# A minibinder against a Rhodopseudomonas DNA polymerase beta-like region

The binder covered a mixed surface of helices, strands and loops on the DNA polymerase beta-like region from Rhodopseudomonas, where prolines, a tryptophan and aliphatic side chains lay among charged residues. All structures and binding outcomes described here were computed rather than measured.

Target sequence: MHDAVADIADDVRLREAVRRLVTAAPVEEIILFGSRARGDHTEDSDFDLCVILNDDIAPGVFTPASLWEPISDLGLPIQIVPIRRSRFEAARHDRGSISHQIAHDGRVIY

Starting binder: MTKNERRAEEFREVDEEFDRRLEELGLSPSDQERAYDRYEFYISEAGGSGFDPDVYYEAIDLVFREFNR

A model of the two together, with the target as the first chain:
Amino acid sequence: MHDAVADIADDVRLREAVRRLVTAAPVEEIILFGSRARGDHTEDSDFDLCVILNDDIAPGVFTPASLWEPISDLGLPIQIVPIRRSRFEAARHDRGSISHQIAHDGRVIY
Amino acid sequence: MTKNERRAEEFREVDEEFDRRLEELGLSPSDQERAYDRYEFYISEAGGSGFDPDVYYEAIDLVFREFNR
């Protein structure tokens, strides 16, 4: 069952996920992309978040696990794509890359 | 267990495997940093078109091939 109250609850949990990610890592931007950003999603669709990290972070400091752990209990189906700023900018014009999809379809939410 | 909790657990397992292989090789600190940098590269190149642990395990294999050659 889907209604406006459920949409508000999703927004609240998404905003909390953003808050936790920004607290956990030196995040430059968070971009919602994919079907939820385009508006062609279903109720079961992931919230696809690109987490752009600054380039000065030493390799291995932030890992997939370290970014997923703080948000794992929120109950939203979230998928995180972490990427450094320079790698995002280098790939965003490559039509086959995820960075191009994010730059084309994404909506900045942080 | 939620979908995100399952994903977090699977990511922990992948990261533990990467760390285990680093320890086996006894790499210098600078080579360890390079290994992590290459891990990040292969993960970002594979994209986030859905969580699939096999993508991350393949990335681990690709990284450590660079050190075995």
């Amino acid at each position: 069952m889907h209604d406006a109250v459920a949409d508000i609850a999703d927004d609240v949990r998404l905003r909390e996920a953003v808050r936790r990610l920004v607290t956990a890592a030196p995040v430059e931007e968070i971009i919602l992309f994919g079907s939820r950003a385009r508006g062609d999603h279903t109720e079961d669709s992931d919230f696809d978040l690109c987490v752009i990290l600054n380039d000065d972070i030493a390799p291995g400091v932030f890992t997939p696990a370290s970014l997923w752990e703080p948000i794992s209990d929120l109950g939203l189906p979230i998928q995180i794509v972490p990427i450094r700023r320079s790698r995002f900018e280098a790939a965003r014009h490559d039509r086959g890359s995820i960075s191009h999809q994010i730059a084309h379809d994404g909506r900045v939410i942080y | 267990m939620t979908k995100n909790e399952r994903r977090a657990e699977e990511f922990r397992e992948v990261d533990e495997e990467f760390d285990r292989r680093l320890e086996e090789l006894g790499l210098s600190p600078s080579d360890q940093e390079r290994a992590y940098d290459r891990y990040e590269f292969y993960i970002s190149e594979a994209g986030g078109s859905g969580f699939d642990p096999d993508v991350y395990y393949e990335a681990i294999d690709l990284v450590f091939r660079e050190f075995n050659r």

The binder's first helix lay along target residues T63, P64, A65, W68 and E69, while its K3 and R7 formed salt bridges with target D46. The second helix met target P59, G60, I83, R84 and R87, and the third placed Y56 against target P64. Each mutant was compared with the working design, the best sequence at that point.

## Contacts along the first and second helices

The mutant F11Y+E40Q was classified by prediction as affinity-reducing. Binder F11 had rested against target P64, A65 and W68, while binder E40 had formed a salt bridge with target R84 and a hydrogen bond to the G60 backbone. The mutant could not be placed reliably. Either a hydroxyl in a nonpolar patch or the lost charge could have been responsible.

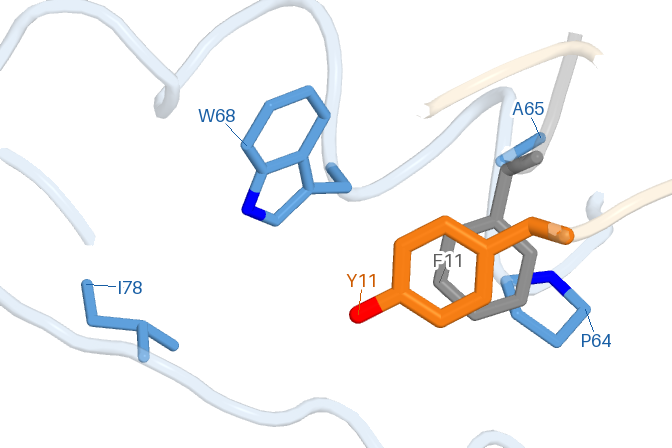
F11Y beside target P64, A65 and W68, with the old side chain gray, the new one orange and target residues blue. Each close-up shows one of several predicted models, with close polar atoms joined by dashes; some don't hold up in repeat predictions, and the text doesn't count them.

E40V+G48E was expected to weaken the complex. Valine could not reproduce the polar bonds of binder E40, and the loop mutation added a charge where glycine had grazed target V81 and I98. Without a dependable model, neither explanation could be checked.

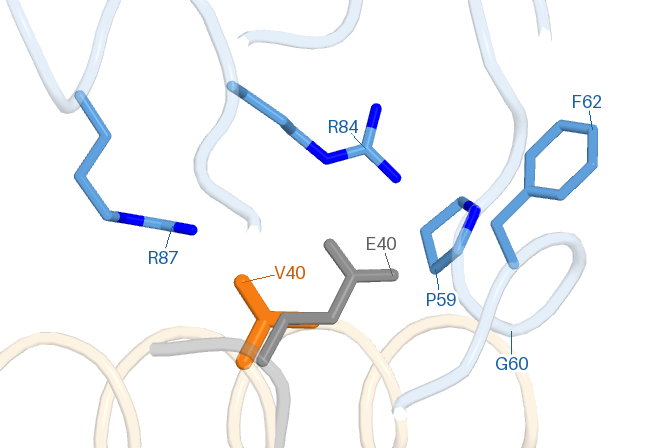
E40V laid onto the earlier pose, near target G60, R84 and R87.

With N4L+E5N, the binder's predicted hold was essentially unchanged. Leucine kept binder N4's contact with target W68 and replaced its hydrogen bond to the target L76 backbone with packing against L76 and P77. Position 5 made no lasting contact in either form. Elsewhere, binder R12 lost its salt bridge to target E69, and the backbone of binder D37 gained a hydrogen bond to target R87.

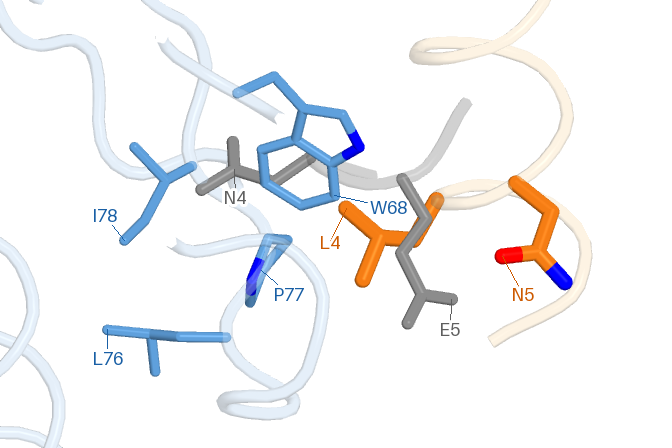
N4L+E5N near target W68, L76 and P77, with the old binder laid onto the new pose.

For predicted binding, D15N was harmful. Binder D15 had hydrogen-bonded to target T63 and the A65 backbone, and its replacement left the bound arrangement uncertain. Since asparagine is nearly the same size, the site probably favored a charged carboxylate as its hydrogen-bond acceptor.

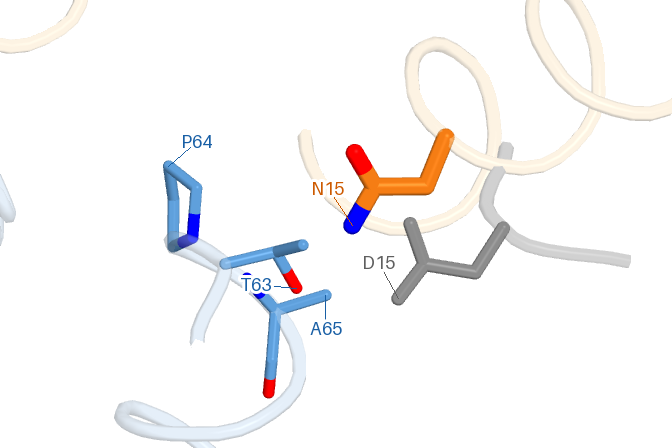
D15N beside target T63, P64 and A65.

## The binder loop and the helical faces

The modelling suggested that G48L left binding about the same. Like the glycine before it, leucine only brushed target V81 and I98, so the added hydrophobic bulk apparently found little to cover.

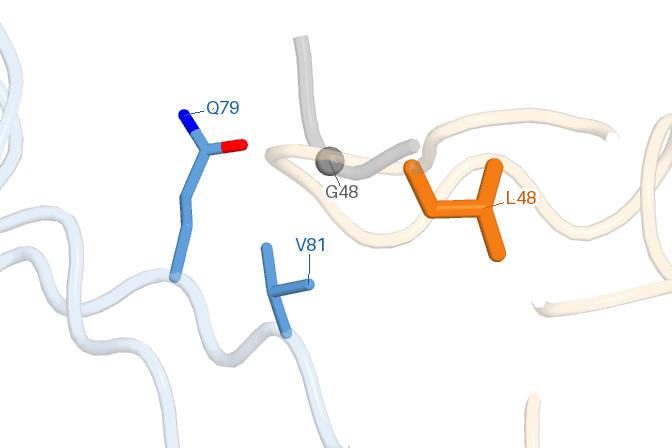
G48L near target Q79 and V81.

N4D+S44E fell among the mutants predicted to reduce affinity. Binder N4 had bonded to the target L76 backbone, and binder S44 had lain against target I83. Aspartate lacks the amide's hydrogen-bond donor, and glutamate needs more room than serine, but no trustworthy structure emerged to separate these possible costs.

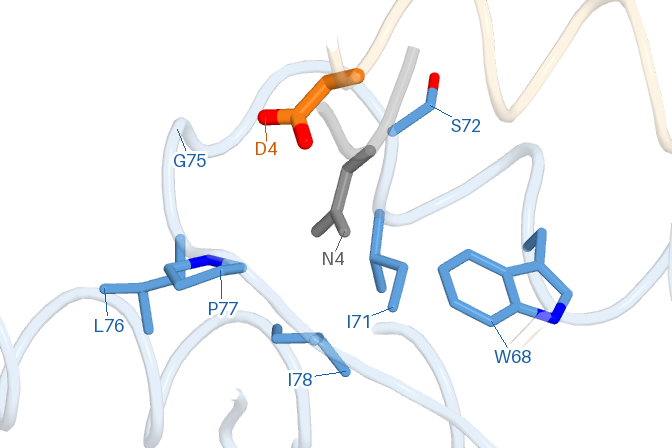
N4D laid onto the earlier pose, among target W68, L76 and P77.

Y36K was expected to leave the complex about as stable. Lysine lay against target P59 and G60 as tyrosine had, suggesting that its methylene chain could stand in for the ring.

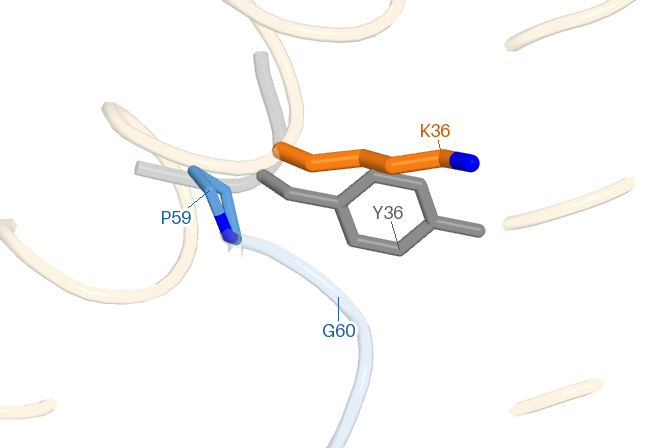
Y36K beside target P59 and G60.

With E5Q+F51Y, the modelled grip hardly changed. Binder Q5 newly touched target S72 and shared a backbone hydrogen bond with it. Binder Y51 settled against target V81, whereas phenylalanine had only skimmed target Q79. These added contacts brought no evident advantage.

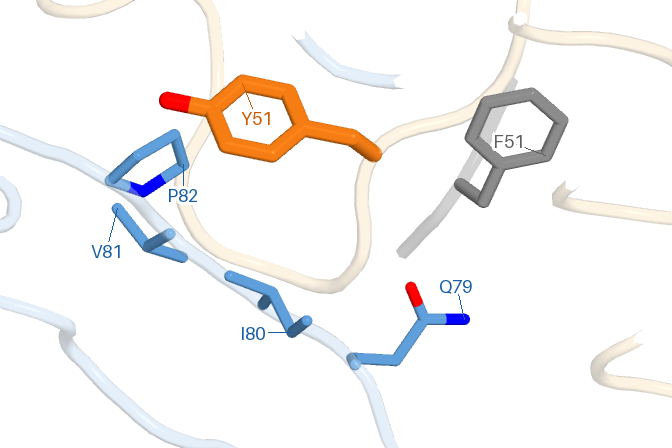
F51Y near target Q79, I80 and V81.

For computed binding, N4T+G47F was inconsequential. Threonine stayed on target W68, touched G75 and hydrogen-bonded to the backbone of S72 instead of L76. Phenylalanine covered target Q79 and V81, where glycine had only grazed I98. The mutations may have been individually neutral or may have offset each other.

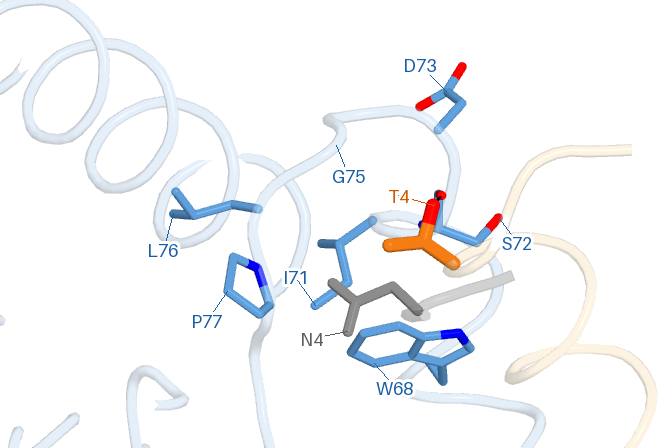
N4T among target W68, S72, G75 and L76.

The prediction for A8N+R12K was that binding stayed much the same. Binder N8 kept alanine's contact with target W68 and added S72, while K12 gave up the salt bridge to target E69 and scarcely reached A65. That bridge therefore appeared dispensable, at least in this pairing.

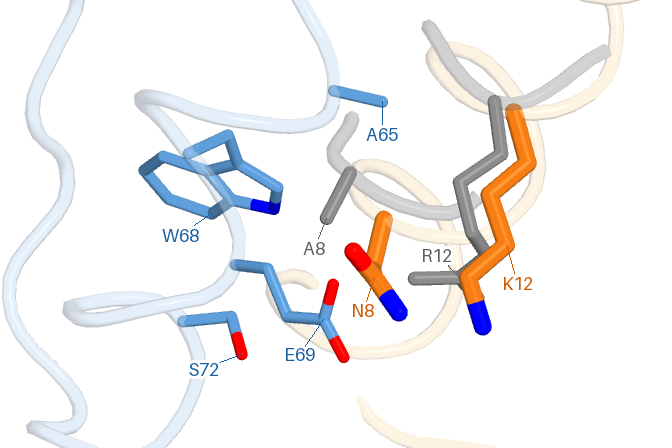
A8N+R12K near target A65, W68, E69 and S72.

The single mutant E40I was computed to be affinity-reducing. It yielded no reliable bound structure, and isoleucine could supply neither the salt bridge to target R84 nor the hydrogen bond to target G60. This isolated a cost at position 40 and, together with the glutamine and valine mutants, pointed to a need for the carboxylate.

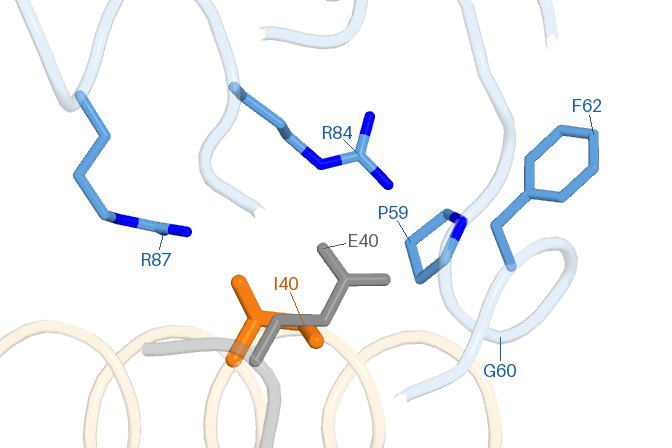
E40I laid onto the earlier pose, near target G60, R84 and R87.

N4R+E5V was expected to have little effect on the complex. Arginine leaned on target P77 in place of asparagine's contacts with W68 and L76, and valine found no steady partner. Binder R7 also left target W68, without an apparent net penalty.

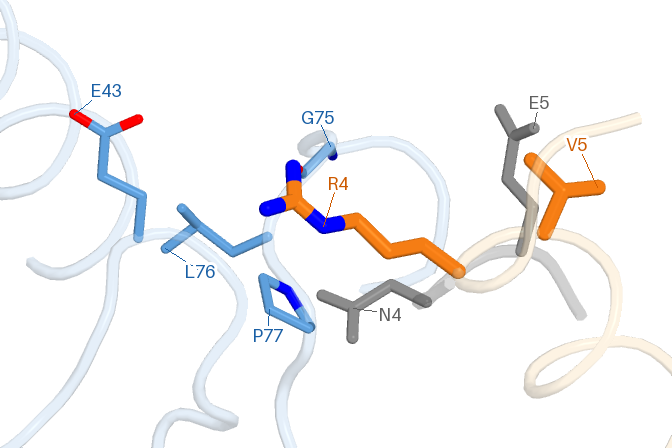
N4R+E5V near target L76 and P77, with the old binder laid onto the new pose.

With E33R+S44D, the predicted hold was again similar. Binder position 33 remained at the fringe of target P59. Binder D44 exchanged serine's packing on target I83 for a salt bridge with R87, and binder N4 gained a hydrogen bond to the target L74 backbone. Negative charge at position 44 could thus be tolerated. The starting sequence was still the working design.

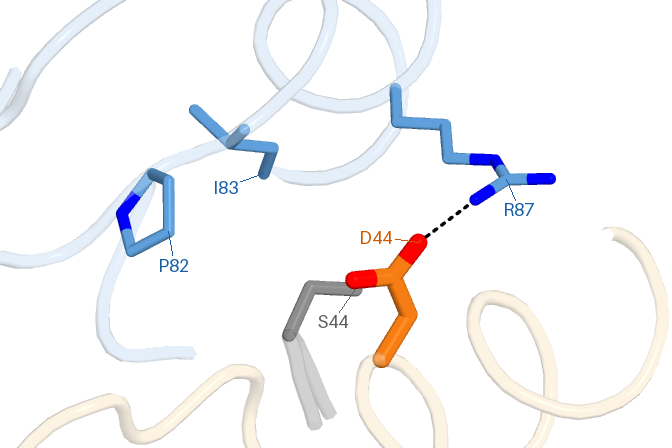
S44D beside target P82, I83 and R87.

For predicted binding, G50P was strongly beneficial. Glycine had made only glancing contact with target Q79, whereas proline sat against the hydrophobic V81 and I98, and the binder shifted on the target. Binder R7 now packed against and hydrogen-bonded to target Q79, and the backbone of binder D37 bonded to target R87. In exchange, binder R7 and F11 left target W68, and binder N4 lost its bond to target L76. Proline may have both supplied nonpolar surface and stiffened the loop in a useful shape. This mutant became the working design.

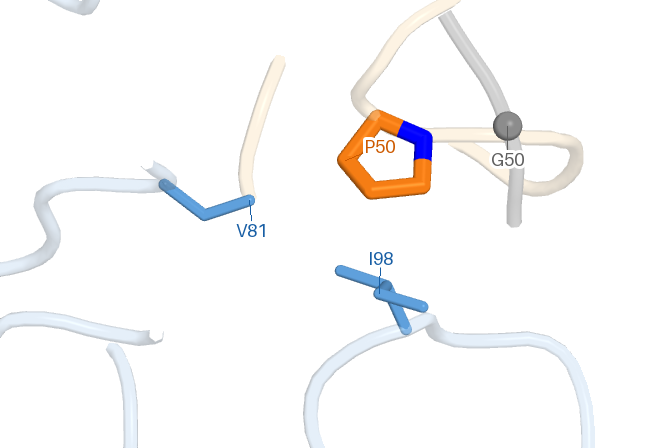
G50P beside target V81 and I98, with the old binder laid onto the new pose.

## The surfaces around target W68 and R87

On the G50P background, the modelling suggested that N4R weakened binding. Both asparagine and arginine touched target W68 and P77, so the contacts did not explain the loss. Arginine had been tolerated earlier alongside E5V, suggesting that its effect depended on the pose or the neighboring residue. The mutation was not kept.

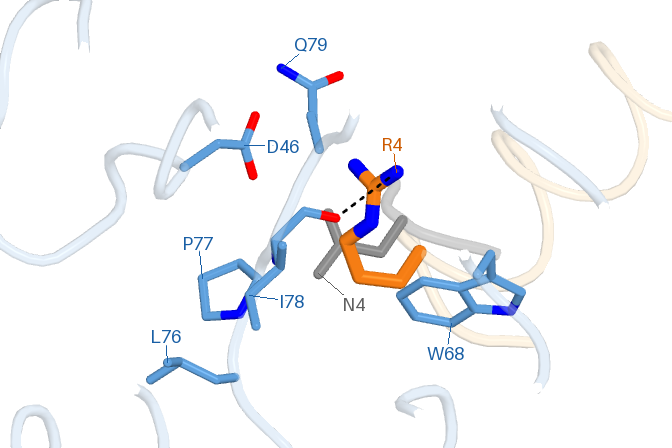
N4R near target D46, W68 and P77.

The mutant N4S+F41R was classified by prediction as strongly affinity-enhancing. Serine kept contact with target W68 but released P77. Arginine lay against target R87 as phenylalanine had, although this brought two positive charges together. Binder E5 gained contact with target W68, and binder D37 traded its backbone bond to target R87 for a salt bridge with R84. Binder E40 left target P59 and G60 and hydrogen-bonded to the R84 backbone. This rearrangement may have outweighed the repulsion, but neither mutation was tested alone. Both were carried forward.

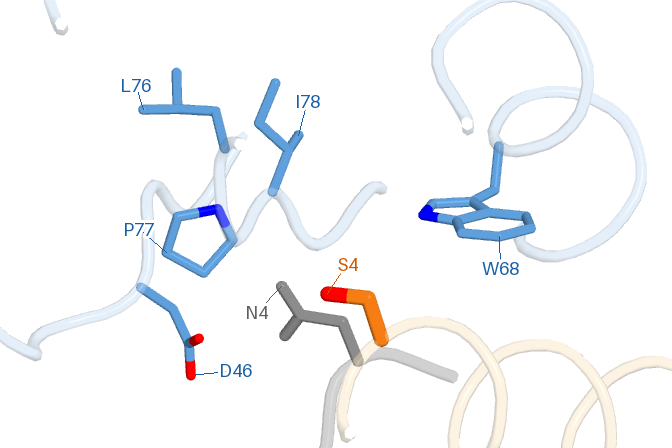
N4S near target D46, W68 and P77.

## The interface as a whole

The best design, N4S+F41R+G50P, was predicted to bind far better than the starting sequence, and its interface was modelled with confidence.

Final binder: MTKSERRAEEFREVDEEFDRRLEELGLSPSDQERAYDRYERYISEAGGSPFDPDVYYEAIDLVFREFNR

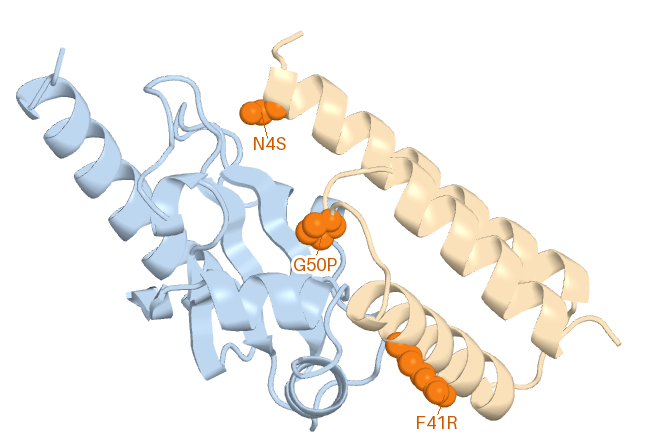
The final complex, with the target pale blue, the binder pale orange and the side chains changed by N4S+F41R+G50P as orange spheres.

The predictions favored carboxylates at binder positions 15 and 40, facing target T63 and R84, and proline at position 50 against target F33, V81 and I98. In the final model, binder F51 joined that hydrophobic patch and the aromatic F11 and Y56 covered target P64. The binder's basic K3 and R7 paired with target D46, and its acidic D37 with target R84 and R87, although these supporting contacts were not tested individually. Serine at position 4 and arginine at position 41 were favored as a pair.

The changes to avoid were neutralizing binder D15 or E40 and, once P50 was present, placing arginine at position 4. Mutants with larger hydrophobic residues at positions 47 or 48 brought no predicted gain, suggesting that the placement of nonpolar surface in the loop mattered more than its amount.